# A minibinder for an arginine-rich face of ribonuclease P protein

An arginine on a helix of the target, flanked by more arginines, reached toward both of the binder's interface helices. The target was the protein component of ribonuclease P from Hyphomicrobiales, and the binder was a 78-residue minibinder. All structures and binding effects here were computed rather than measured, and may be mistaken.

Target sequence: MKKQKQILRLRKRAEFLSVRNGEKRRGPLFLLEVRKRSEEESEAAKIGEKPRAGFTVTKKNGNAVIRNRIRRRLREAVRCHVGRDMAASTDYVIVAREQALTAPFSQLTAELSKRLKATDGRRDEKKRRTERPESGPVNGK

Starting binder: DELENLSEEELEEAREQIVEDFILAVRNESLEDMEDVGNLVNYYGDLIDPAATYRRAFRRLSPRQRRTARRLIREMLQ

That arginine was target R71, which formed salt bridges with D21 on binder helix 1 and D36 on binder helix 2. Each variant carried a single change to the parent, meaning the best design up to that point, and was compared with it.

## The contact faces of helices 1 and 2

Under D33S, the predicted affinity of the binder moved downward. In the parent, D33 on helix 2 formed salt bridges with target R72 and R75. The variant could not be placed reliably on the target, so its contacts were unknown. Serine can hydrogen-bond but is short and neutral, which suggested that these arginines needed a charged partner.

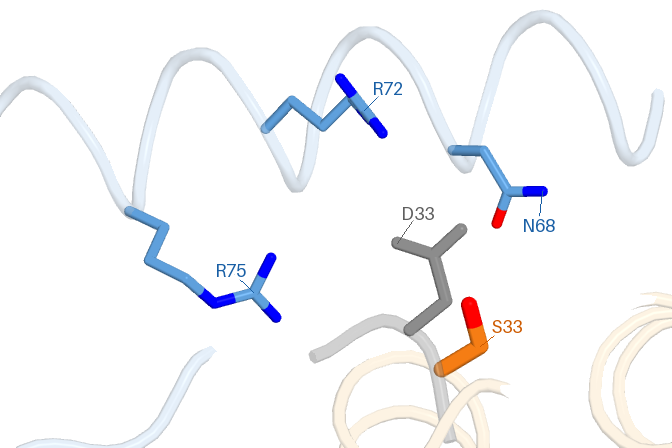
The D33S change near target N68, R72 and R75, with the old side chain in gray, the new one in orange and target residues in blue. The close-ups each come from a single predicted structure, whose polar contacts are dashed; a bond that most other predictions lack is treated as absent in the text.

Carrying E13W, the binder formed a weaker modelled interaction than the parent did. Binder E13, on helix 1, had rested against target K59, whereas the tryptophan variant had no dependable binding position. Even without a salt bridge, a glutamate near lysine can be electrostatically useful, and a bulky neutral ring was probably a poor substitute.

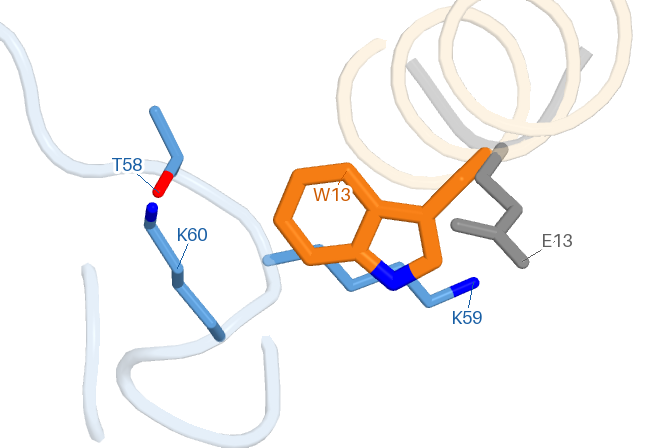
E13W laid onto the parent's pose, beside target T58, K59 and K60.

E20V made predicted binding weaker. Further along helix 1, binder E20 had paired with the charge of target R67, and with valine the arrangement of the complex became uncertain. Valine cannot form a salt bridge, and its branching near the backbone is less favorable in a helix. Either could have contributed.

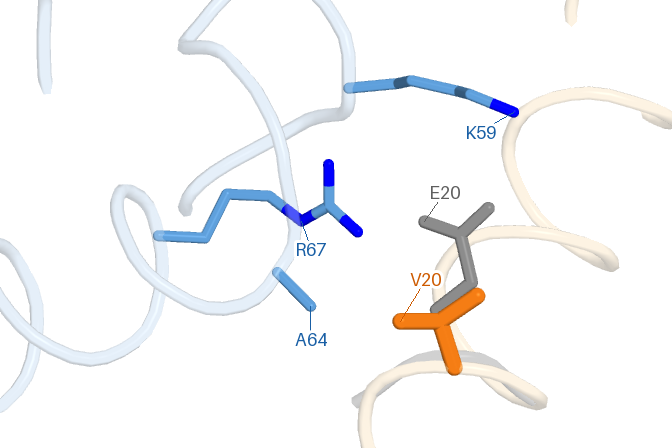
E20V superimposed on the parent's pose, with target K59, A64 and R67.

The thing to know about Y43E was that it weakened the computed interaction. Binder Y43, on helix 2, had lain against target R20 and T56, and no trustworthy placement emerged for the variant. An acid might seem a natural neighbor for arginine, but the broad surface of the aromatic ring appeared to be worth more here.

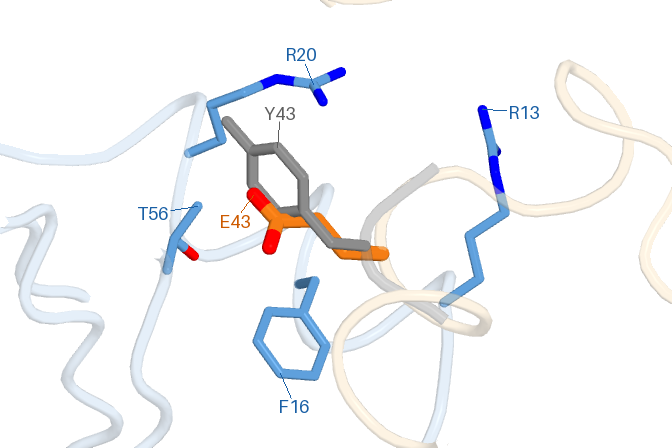
Y43E overlaid on the parent's pose, among target R13, F16, R20 and T56.

## The loop after helix 2

Of the parent and the D46W variant, the better predicted binder was the parent. Binder D46 had only grazed target R13, and the variant's position was unresolved, so the contacts explained little. Losing a negative charge near a basic surface was one possible cost.

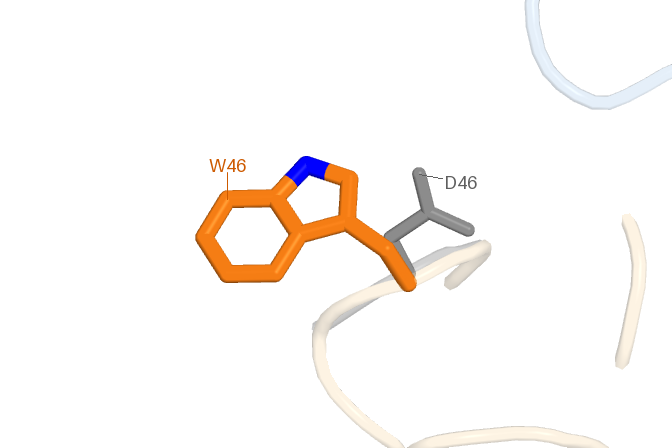
D46W laid onto the parent's pose, with no target residue close enough to be drawn.

## The target's basic helix and adjoining strand

With Q17E, expected affinity was diminished relative to the parent. Binder Q17, on helix 1, had hydrogen-bonded to the backbone of target V57 and K59 while leaning on T58, K59 and R67. The variant did not settle convincingly on the target. Glutamate has nearly the shape of glutamine but lacks its hydrogen-bond donor, so the amide may have mattered more than added charge.

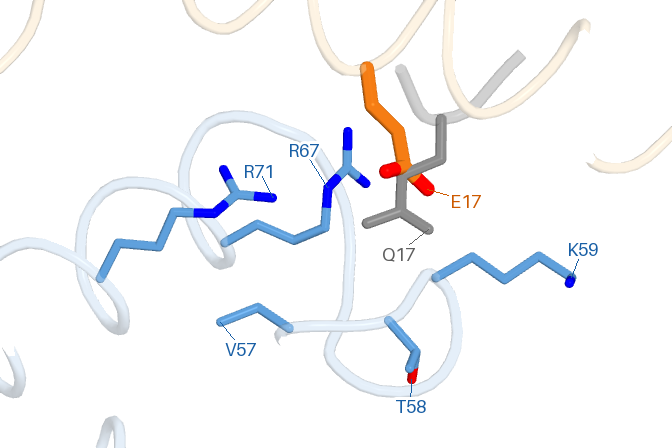
Q17E with target V57, T58, K59, R67 and R71.

Under E32Y, the binder's computed affinity fell. Binder E32, on helix 2, had lain along target R75 and formed salt bridges with R75 and R79. Where the tyrosine would sit remained unclear. Aromatic rings can stack on arginine, but that option apparently did not make up for the lost charge pairing.

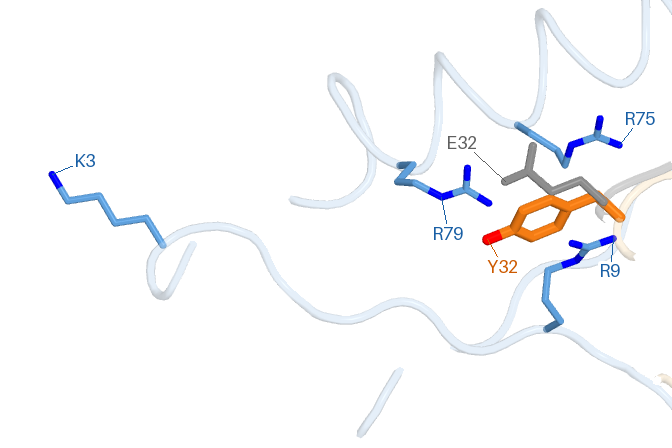
E32Y with target K3, R9, R75 and R79.

Carrying D21G, the binder was predicted to hold the target less tightly than the parent. Binder D21 had linked helix 1 to target R67 and R71 through salt bridges, and the variant yielded no reliable complex. Glycine removes the side chain and also tends to loosen a helix, so both attraction and local structure may have suffered. The starting design remained the parent.

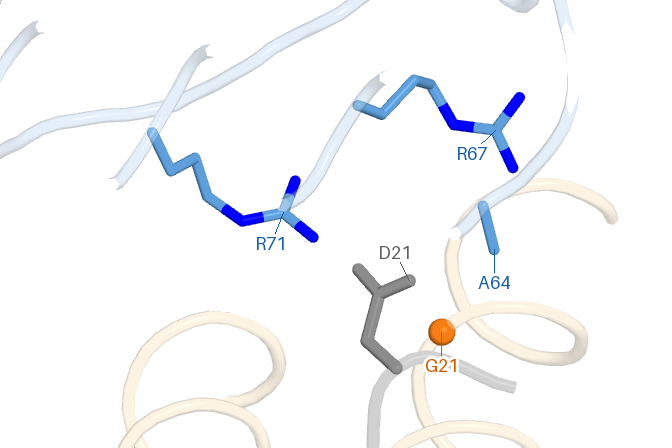
D21G opposite target A64, R67 and R71.

## Helix 2 and the surface around target F16, T56 and R71

N39D made predicted binding stronger. Binder N39, on helix 2, had simply rested on target F16. Aspartate kept that contact and added a salt bridge with target R9 and a hydrogen bond to the backbone of F55. Nearby, binder E35 gained a salt bridge with target R11, and binder D36 came to lie against target R75.

The likely advantage was that aspartate brought a charge within reach of an arginine while occupying almost the same space as asparagine. N39D was carried forward.

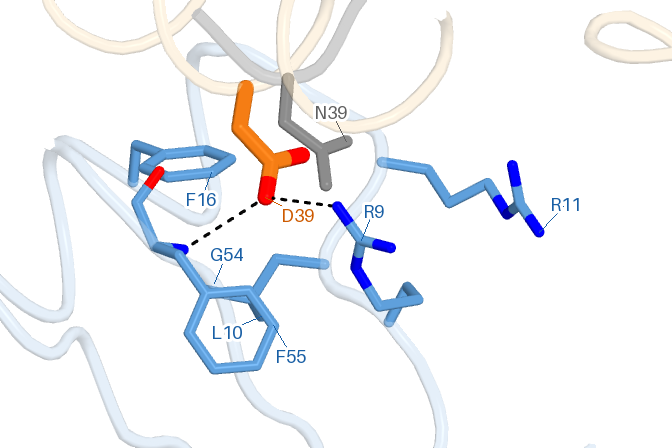
N39D among target R9, L10, R11, F16, G54 and F55.

The main point about L40A was that it strengthened the modelled interaction. Binder L40, next along helix 2, had pressed against target T56, whereas alanine only brushed T56 and R71. On helix 1, binder D21 gained close contact with target R67. Leucine may have been too bulky or too hydrophobic for this polar spot, and trimming it perhaps let the helices sit more comfortably. L40A joined N39D in the parent.

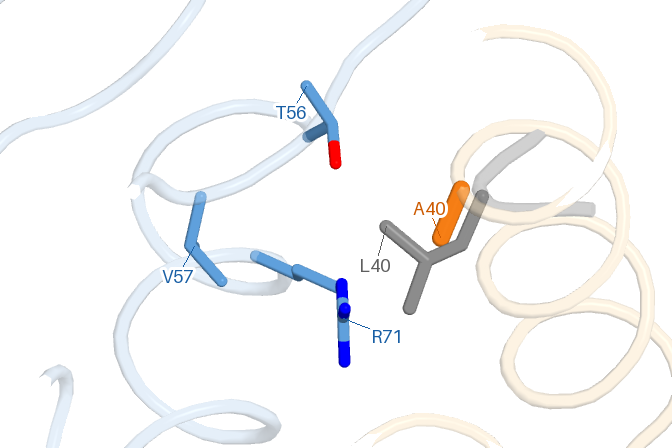
L40A beside target T56, V57 and R71.

Between the parent and the D33L variant, the parent was by far the better predicted binder. In this parent, D33 hydrogen-bonded to target N68 and formed a salt bridge with R75. Leucine merely lay against N68. Binder L24 also lost its contact with target N68, although binder E32 picked up a salt bridge with target R72. Since a small polar residue and a larger hydrophobic one had both fared worse at position 33, the carboxylate seemed to be the important feature.

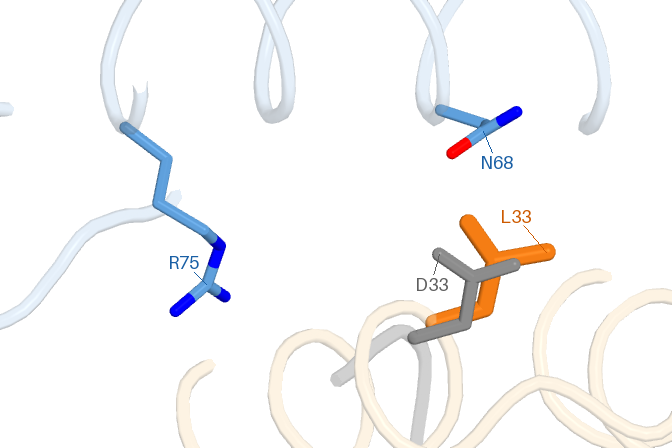
D33L next to target N68 and R75.

With N42W, computed affinity was greatly diminished versus the parent. Binder N42, on helix 2, had hydrogen-bonded to the backbone of target R11 and nestled against K12, R13 and F16. The variant had no well-defined bound arrangement. A site so close to the target's main chain probably could not accommodate tryptophan while preserving that hydrogen bond.

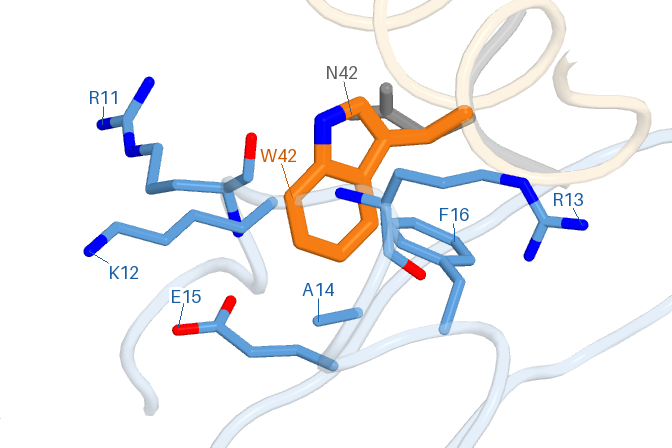
N42W placed on the parent's pose, with target R11, K12, R13, A14, E15 and F16.

Under Y43D, predicted affinity dropped steeply. In this parent, binder Y43 lay against target F16, T56, V93 and V95, and its backbone hydrogen-bonded to target R20. The variant could not be positioned with any certainty. Aspartate offers little surface to such a largely nonpolar patch, and its charge is costly to remove from water. Together with Y43E, this suggested that the position needed a ring's packing and was poorly served by an acid.

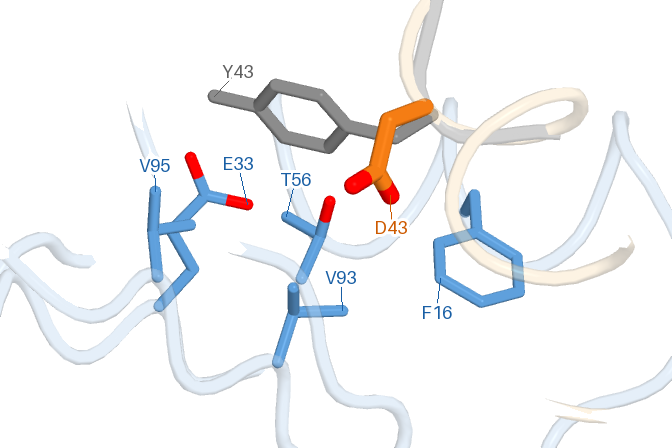
Y43D laid onto the parent's pose, facing target F16, E33, T56, V93 and V95.

Carrying A40S, the binder formed a stronger modelled interaction than the parent. Where alanine had made only glancing contact with target T56 and R71, serine hydrogen-bonded to both. The gain came despite the loss of the hydrogen bond between binder D33 and target N68.

The progression from leucine to alanine to serine suggested a tight, polar site, where a small residue fitted and a hydroxyl then found partners. A40S was carried forward alongside N39D.

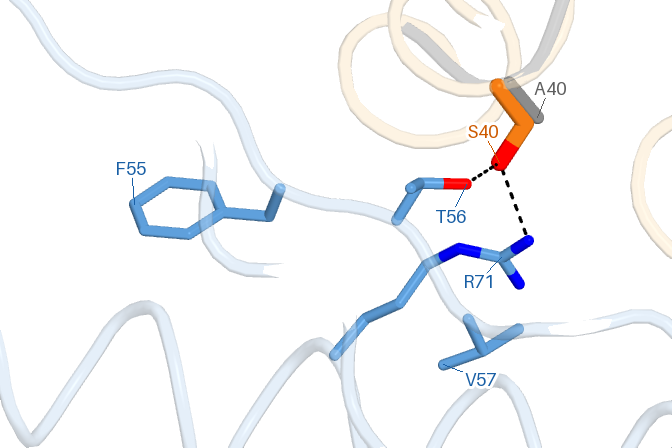
A40S with target F55, T56, V57 and R71.

N42D made expected binding much weaker. The parent's N42 still bonded to the backbone of target R11 and touched K12, R13 and F16, while the variant's placement was doubtful. Bulk could hardly explain this result, because aspartate and asparagine are about the same size. If the amide donated its hydrogen bond to a backbone carbonyl, aspartate could not replace it, and tryptophan would have had an unsuitable shape. The same swap that helped at position 39 was thus unfavorable one helical turn away.

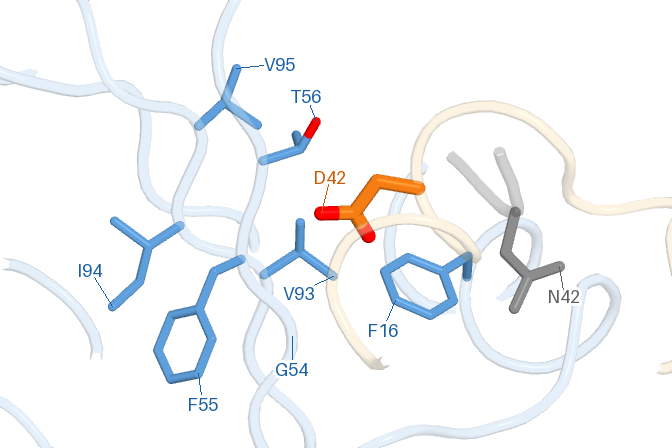
N42D superimposed on the parent's pose, with target F16, G54, F55, T56, V93, I94 and V95.

## The binder's N-terminal margin

The thing to know about E10K was that it greatly weakened the predicted interaction. At this helix 1 position, neither glutamate nor lysine kept a consistent contact with the target, though elsewhere binder E35 lost its salt bridge with target R11. The contacts did not explain so large an effect. Reversing a charge may have reduced long-range attraction to the basic target.

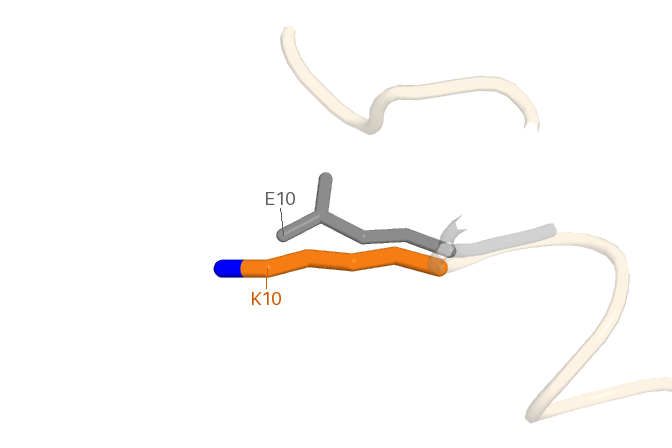
E10K with the parent laid onto the variant's pose, and no target residue near enough to be drawn.

Of the parent and the L6A variant, neither was clearly the better predicted binder. Position 6 lay in a binder loop, where neither side chain engaged the target steadily. Elsewhere, binder D21 and D36 gained contact with target R71 and F55, respectively, and binder D33 recovered its hydrogen bond to target N68. Binder Y43 lost its hydrogen bond to target E33. These shifts brought no clear net benefit, and L6A was not kept.

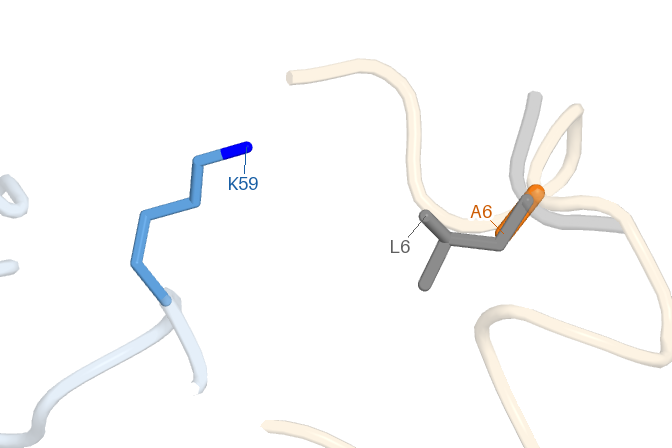
L6A shown with target K59.

## The interface as a whole

The best design overall was the A40S variant, which differed from the start by N39D and L40S and was predicted to bind far better than the starting design.

Final binder: DELENLSEEELEEAREQIVEDFILAVRNESLEDMEDVGDSVNYYGDLIDPAATYRRAFRRLSPRQRRTARRLIREMLQ

Its interface was modelled with confidence. Helix 1 lay against the target's basic helix, while helix 2 stretched from target R75 and R79 across to the patch around F16. At the edges, binder loop residues E2 and D46 formed salt bridges with target R26 and R13, respectively, and binder L3 rested on target R20.

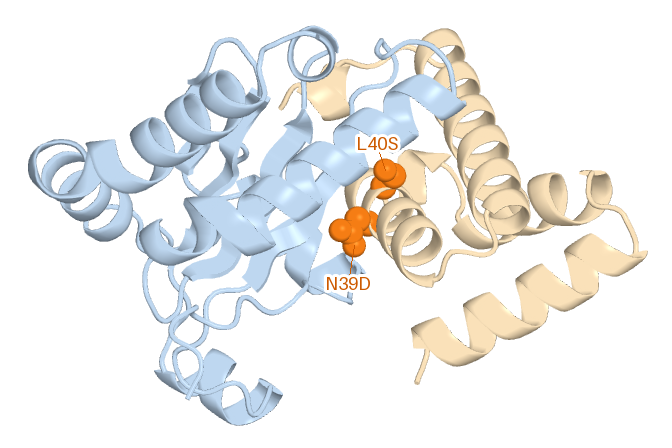
The final complex, with the target in pale blue, the binder in pale orange and the side chains that differ from the start as orange spheres.

Above all, the predictions favored acids positioned to meet particular arginines. Binder E20 and D21 served the region of target R67 and R71, binder E32 and D33 served R72, R75 and R79, and binder D39 met R9. Binder E35 and D36 belonged to the same charged network, and binder L24 covered target A64, V65 and N68, but these positions were never varied.

Between the charges, the predictions favored neutral amides at binder positions 17 and 42, a small hydroxyl-bearing residue at 40 for target T56 and R71, and tyrosine at 43 over target F16, V93 and V95. They disfavored removing the interface acids, putting tryptophan at 13, 42 or 46, and reversing the charge at 10. They also disfavored acids at 17, 42 and 43, where even this very basic target appeared to prefer an amide or an aromatic ring to another negative charge.